# Fitting a nanobody to a charged helical surface on an AsnC-type protein

The chemical problem at this site is that a few greasy side chains (methionine, leucine and proline) lie among aspartates, glutamates and arginines. A binder has to cover the nonpolar parts without burying an unpartnered charge or crowding like charges together. The target was an HTH AsnC-type domain-containing protein from Pseudomonadota, possibly just one domain of it, and the binder was a 115-residue nanobody.

Target sequence: MAEIGKVVGLSGPAVGERLRRLQSDGVIEGFTVRVDAQTLGYTLEAIVRIKPRSKQLHNVERMIRDETRFTSCDRVTGDDCFIARLALVSVAELDDILLPLHERAETHTSIVKSSLLRNRMPGLSPEKKGA

Starting nanobody: EVQLVESGGGLVQTGDSLRLSCAASGSTFGIGSMAWFRQAPGKQRELVARVYDSGVLYYADFAKVRFTISRDTAKQTVYLQMSSLRPEDTAVYYCAVYIGILRYWGQGTQVTVSS

The two are predicted to dock like this:
Amino acid sequence: MAEIGKVVGLSGPAVGERLRRLQSDGVIEGFTVRVDAQTLGYTLEAIVRIKPRSKQLHNVERMIRDETRFTSCDRVTGDDCFIARLALVSVAELDDILLPLHERAETHTSIVKSSLLRNRMPGLSPEKKGA
Amino acid sequence: EVQLVESGGGLVQTGDSLRLSCAASGSTFGIGSMAWFRQAPGKQRELVARVYDSGVLYYADFAKVRFTISRDTAKQTVYLQMSSLRPEDTAVYYCAVYIGILRYWGQGTQVTVSS
């Protein structure tokens, strides 16, 4: 608050009030922090495709939600597959997470070797008008 | 503040049984799954059994026949009934509880199985 206030010429409390109004108006959806998982000790990342067996979709969804190592999970079109990301301390953790799922789903796992792009925002407009 | 109270460990003979328990308290959010892990000297901590919020159970291969995990939802307590214990089961056993995006660990209870 104080640093923003210096830039815009407002007190800390006044900045706080302005931010609350922007959030109330829906311009700001919320506030968060981004933390580097490697500094927390998660030295490995994996991408997992998860295809639930017949009638297991709900169970698999709940198991995924319950497993804290999953950092994201999207349900994708096609064969009712999930594509999920794991933050891991070691390769040994994969069995702890995936073996329970194998009774109810097929899984295919890739360890991330490196990331070419991370969390890049799309353009503010899908198309730019000419100058 | 989440607190985990583990009990039931000890020194036993080959072939004996033990029942571990772990009571969770202090959570304002619902408890998801509860699990038991173990760590033998010089080895990595490994999953023994897990009971998911849905009631789904998982057992590691070494545990499938001899161990039973169960949960008392009213007491938020997880149990591990261990039977036909072997020296190879000697380890510190840790309770794990999953709440929201966090996993909480107990301090561990020693199980020692002498031949």

All structures and outcomes here were computed, so "better" and "poorer" refer to predictions and never to measured affinities. Numbering runs sequentially along each chain, without an antibody scheme.

In the starting model, binder S33 in CDR1 hydrogen-bonded to target D66. In CDR2, R50 formed salt bridges with target D66 and E67, and D53 with target R62. Binder Y52, S54, V56 and Y58 lay against the target's helices, while framework L47 rested on target D96. In CDR3, binder R103 paired with target E93 but also sat near the like-charged target R69.

Each mutant was made from the incumbent, meaning the best design so far, and compared with it.

## 1. R50T and Y52R

With R50T and Y52R in CDR2, the predicted effect was strongly negative. Binder R50 had supplied the salt bridges to target D66 and E67 and a hydrogen bond to the D66 backbone, while Y52 had covered target M63, D66 and P100. The mutant could not be placed reliably on the target. Threonine lacks arginine's reach and charge, and arginine lacks tyrosine's ring, so either substitution could have been responsible.

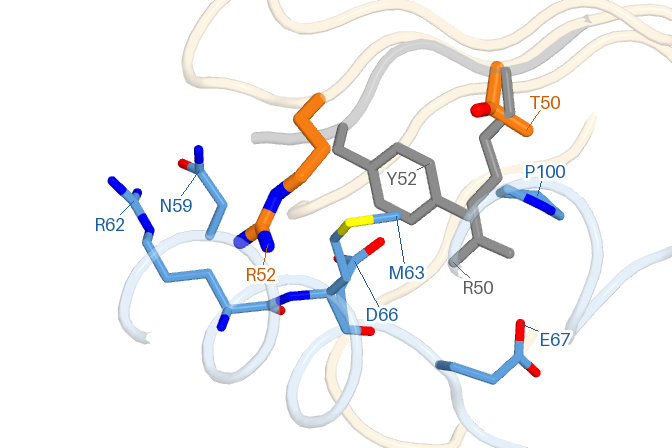
R50T and Y52R laid onto the earlier pose near target M63, D66, E67 and P100, with old side chains gray, new ones orange and target residues blue. Only one of the repeated predictions is pictured each time, with dashes for its possible hydrogen bonds; the discussion ignores those that don't recur across predictions.

## 2. T28I

T28I in CDR1 left predicted binding essentially unchanged. Neither side chain made a lasting contact with the target, so the added hydrophobic surface apparently had nothing to cover. A backbone hydrogen bond appeared between binder L47 and target D96, without a clear benefit. The starting design remained the incumbent.

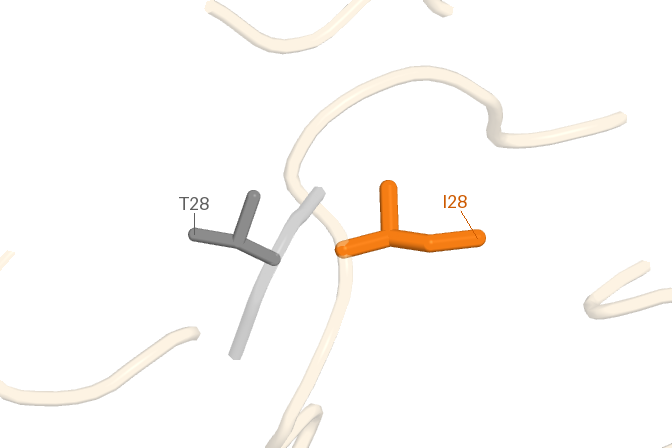
T28I, with the old binder laid onto the new pose and no target residue near enough to draw.

## 3. S33N

S33N in CDR1 gave a better predicted binder and became the incumbent. Serine had hydrogen-bonded to target D66 through its backbone and side chain, whereas asparagine bonded to the backbone of D66. Binder V56 also lost contact with target R104. The longer amide may have offered better geometry, though the contacts alone did not explain the gain.

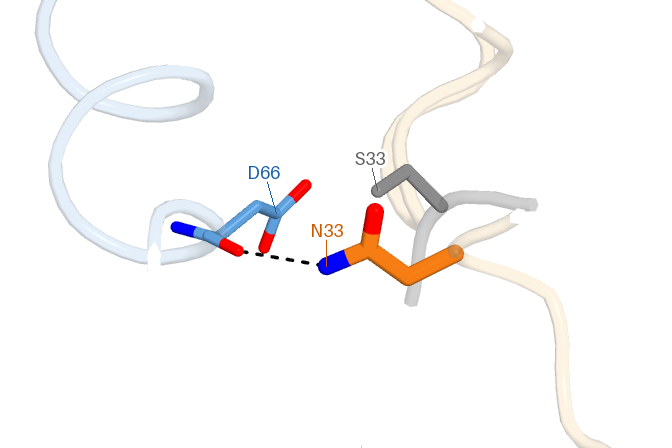
S33N beside target D66.

## 4. D53Y

The CDR2 mutant D53Y was predicted to bind much worse. In the incumbent, binder D53 now lay against target D66, making a backbone hydrogen bond but also bringing negative charges together. Tyrosine removed that clash of charges, yet no dependable pose emerged. A large ring probably did not fit where the loop approached the target so closely.

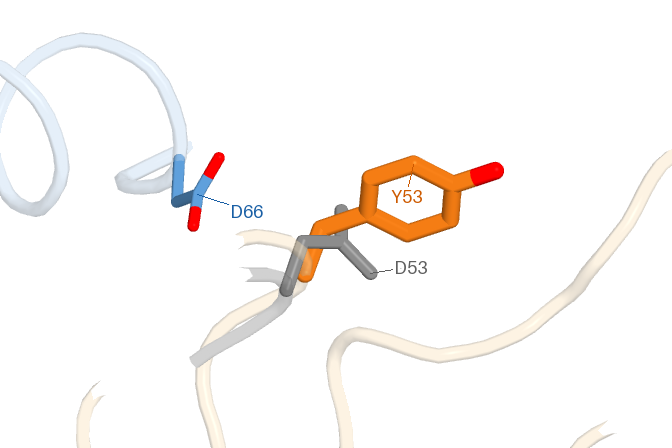
D53Y beside target D66.

## 5. Y52R

Y52R on its own produced a far poorer predicted binder. The tyrosine had rested on target M63 and D66, and with arginine the binding mode became uncertain. A positive charge looks attractive beside an aspartate, but it probably could not replace a ring lying on methionine. This substitution could have accounted for mutant 1, leaving the cost of R50T unknown.

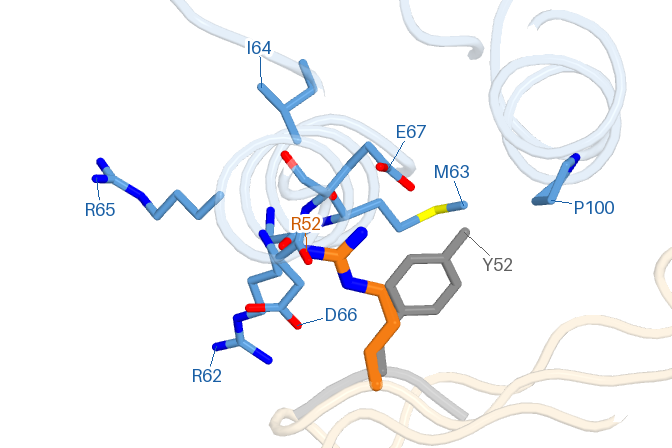
Y52R laid onto the earlier pose, near target R62, M63, D66, E67 and P100.

## 6. Y98N

For Y98N in CDR3, the predicted effect was negative. Tyrosine had packed against T68 in a target loop, while the shorter asparagine only grazed E67 and T68. The likely cost was the loss of a broad surface that could reach the threonine.

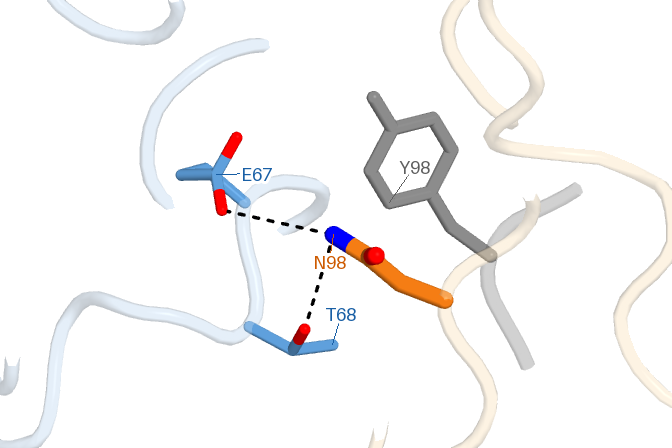
Y98N near target E67 and T68.

## 7. S54T and L57F

Combining S54T and L57F in CDR2 made a much poorer predicted binder. Binder S54 had touched target R62 and made a backbone hydrogen bond to D66, while L57 had only brushed target E103 and R104. The mutant had no trustworthy pose. Threonine's branch might have crowded the turn, or phenylalanine might have disturbed the neighboring strand, but the pair could not be separated.

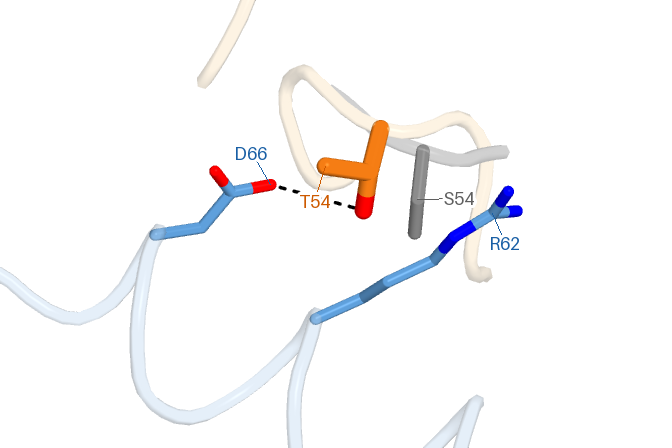
The S54T substitution near target R62 and D66.

## 8. Y52W

The Y52W mutant was predicted to bind far worse. Tyrosine's packing on target M63 and D66 gave way to an unreliable pose. Being aromatic was evidently not enough: tryptophan is wider and has no phenolic hydroxyl, which suggested a need for tyrosine's particular shape or polar tip.

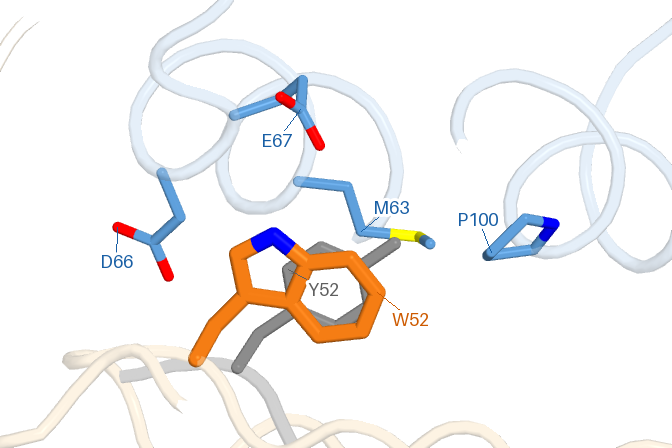
Y52W near target M63, D66, E67 and P100.

## 9. Y52M and Y98L

Y52M in CDR2 with Y98L in CDR3 had a large negative predicted effect. Binder Y52 had covered target M63 and D66, and Y98 had covered target T68. With aliphatic replacements, the nanobody no longer settled convincingly on the site. Both positions had already proved sensitive, so the loss could not be assigned to either.

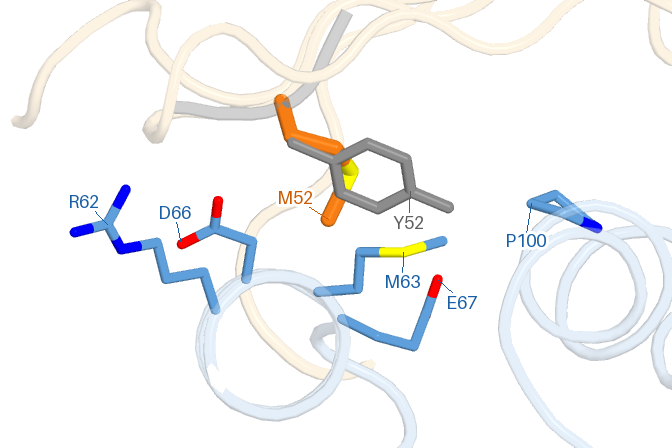
Y52M laid onto the earlier pose, near target M63, D66 and P100.

## 10. V56I and L102G

With V56I in CDR2 and L102G in CDR3, the nanobody was predicted to bind better, and both substitutions were carried forward. Isoleucine lay against target N59 and M63, just as valine had. Glycine, like the leucine before it, scarcely reached target T68. The extra carbon at 56 may have improved the fit against methionine, or glycine may have relaxed CDR3. The unchanged contacts did not tell these apart.

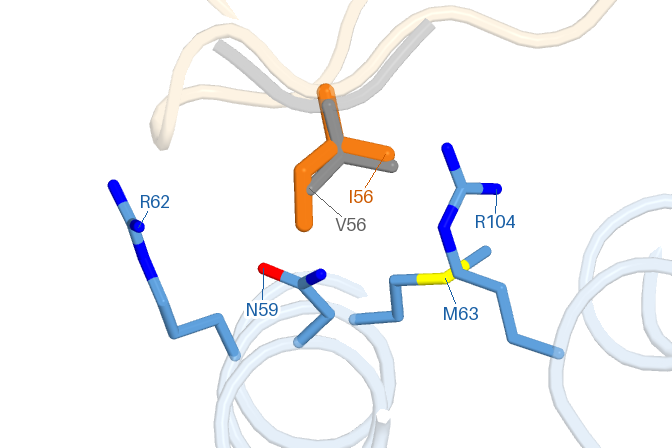
V56I near target N59, R62, M63 and R104.

## 11. Y52H

Y52H was a much poorer predicted binder than the new incumbent. Tyrosine had spanned target M63, D66 and P100, whereas the histidine mutant had no well-defined pose. Histidine keeps a flat ring but is smaller and more polar. With both a larger and a smaller ring faring badly, a close match to tyrosine seemed to be needed.

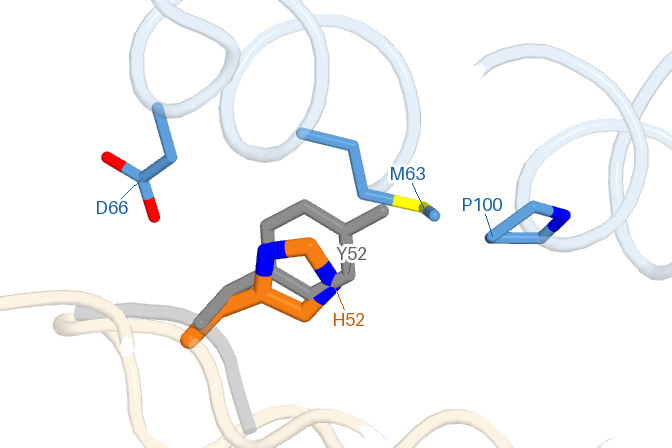
Y52H laid onto the earlier pose, near target M63, D66 and P100.

## 12. D53S

The predicted effect of D53S in CDR2 was positive, making this mutant the incumbent. Serine kept the backbone hydrogen bond to target D66 and replaced the nearby negative charge with a hydroxyl that also bonded to D66. Binder N33 gained packing against the same aspartate. Read alongside D53Y, this suggested that removing the charge helped when the replacement was small and able to hydrogen-bond.

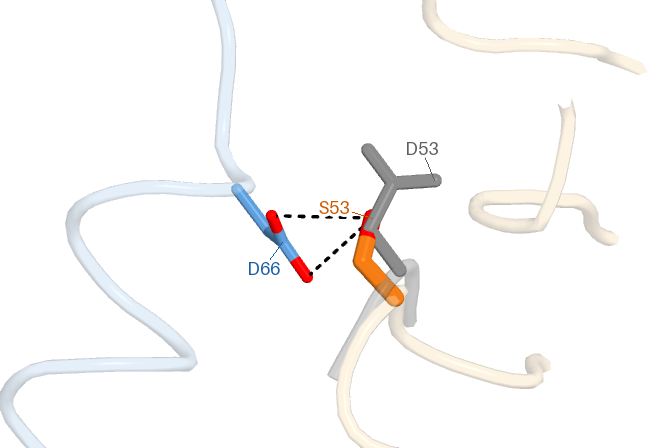
D53S beside target D66.

## 13. L57R

With L57R in CDR2, the design was predicted to bind much worse. Leucine had made only glancing contact with target R104, yet the mutant could not be positioned with confidence. So little contact did not explain so large a loss. Repulsion from that arginine or a disturbance of the binder's own CDR2 were possibilities.

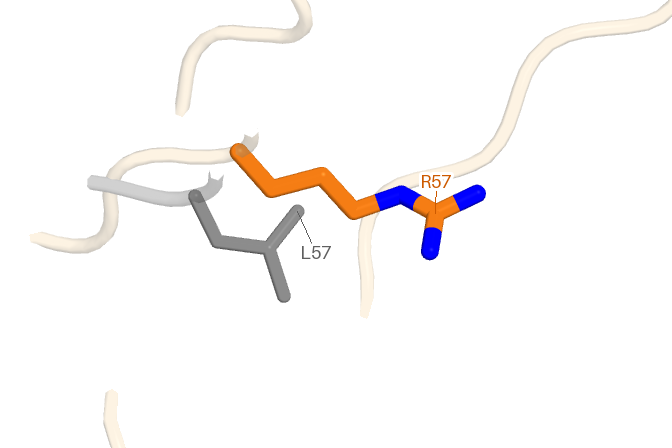
L57R, with no target residue near enough to draw.

## 14. Y52T and G100A

Y52T in CDR2 together with G100A in CDR3 yielded a far poorer predicted binder. Binder Y52 had covered target M63, D66 and P100, while binder G100 had just skimmed target T68. No credible pose remained. Given the earlier results at 52, the short threonine was the likelier cause, although alanine could also have restricted the CDR3 backbone.

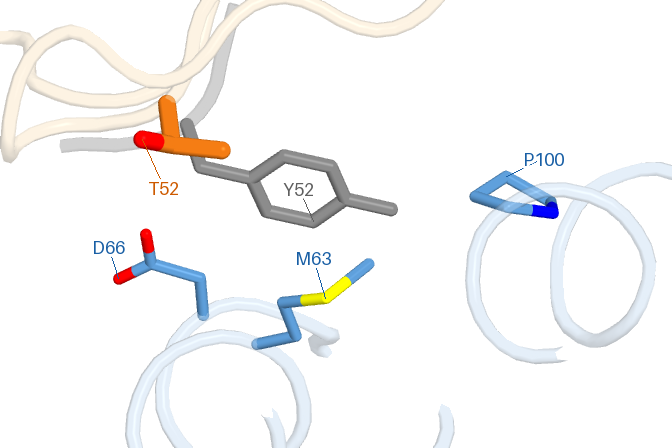
Y52T laid onto the earlier pose, near target M63, D66 and P100.

## 15. I56V and Y58W

For I56V plus Y58W in CDR2, the predicted effect was strongly negative. Valine kept target M63 but lost N59, and tryptophan touched target L99, P100 and E103 as tyrosine had.

More changed around target D66, which lost the packing from binder N33, the bond from R50 to its backbone and the side-chain bond from S53. Binder S54 gained hydrogen bonds to D66, and binder G100 a backbone bond to target T68, but these did not compensate. The larger ring may have shifted the nanobody, though the return to valine could also have contributed.

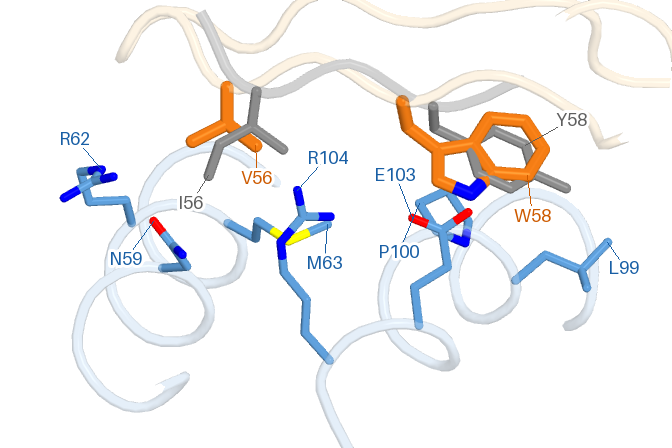
Y58W and I56V near target N59, M63, L99, P100 and E103.

## 16. I101Q

I101Q in CDR3 had a neutral predicted effect, and the incumbent stayed. Both isoleucine and glutamine sat at the fringe of target T68, so the change in polarity probably had little to act on.

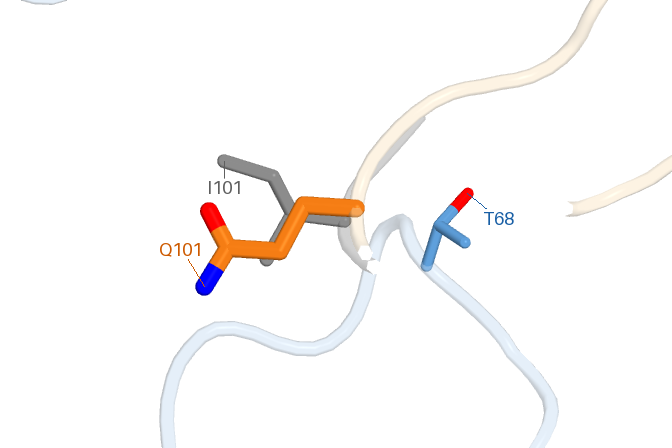
I101Q near target T68.

## 17. S54F and Y58K

The CDR2 pair S54F and Y58K was predicted to bind far worse. Binder S54 had sat against target R62, and Y58 had covered target L99, P100 and E103. The mutant had no reliable placement. Lysine might have paired with the glutamate but offered a poor surface for leucine and proline, while phenylalanine may have overfilled the turn. Neither was tested alone.

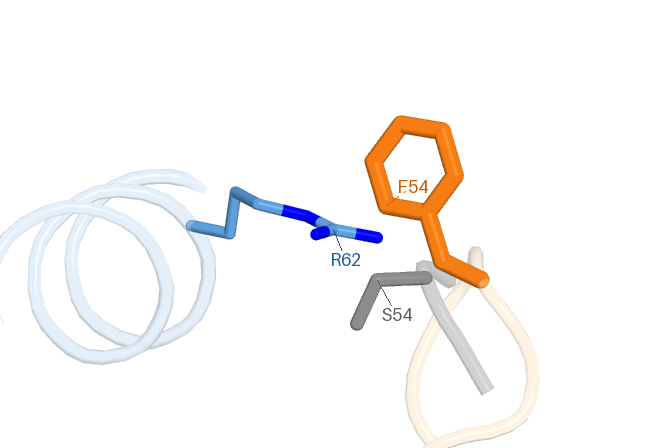
S54F laid onto the earlier pose, beside target R62.

## What this target wants from a binder

The best design was mutant 12, carrying S33N, D53S, V56I and L102G. It was a much better predicted binder than the start, with a moderately confident modelled interface.

Final nanobody: EVQLVESGGGLVQTGDSLRLSCAASGSTFGIGNMAWFRQAPGKQRELVARVYSSGILYYADFAKVRFTISRDTAKQTVYLQMSSLRPEDTAVYYCAVYIGIGRYWGQGTQVTVSS

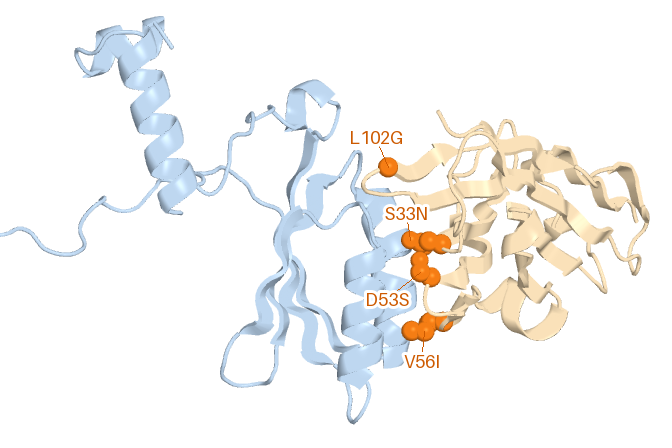
The final complex, with the target pale blue, the binder pale orange and side chains that differ from the start as orange spheres.

The predictions favored compact, neutral hydrogen-bonding residues around target D66: asparagine at binder 33 and serine at 53. Binder R50 completed this polar cluster by bonding to the D66 backbone and pairing with target E67.

For packing, they favored tyrosine at binder 52, across target M63, D66 and P100, and every mutant that replaced it fared far worse. Tyrosine was also preferred to asparagine at 98, against target T68. The best design had Y58 on target L99, P100 and E103, I56 on N59 and M63, and a small S54 beside R62, although those binder positions were only varied in pairs. Binder F37 and L47 on target D96, and the salt bridge from binder R103 to target E93, went untested.

The predictions argued against an acid or a bulky ring at binder 53, any of the tested substitutes at 52, and arginine at 57. The substitutions at peripheral positions 28 and 101 offered no gain.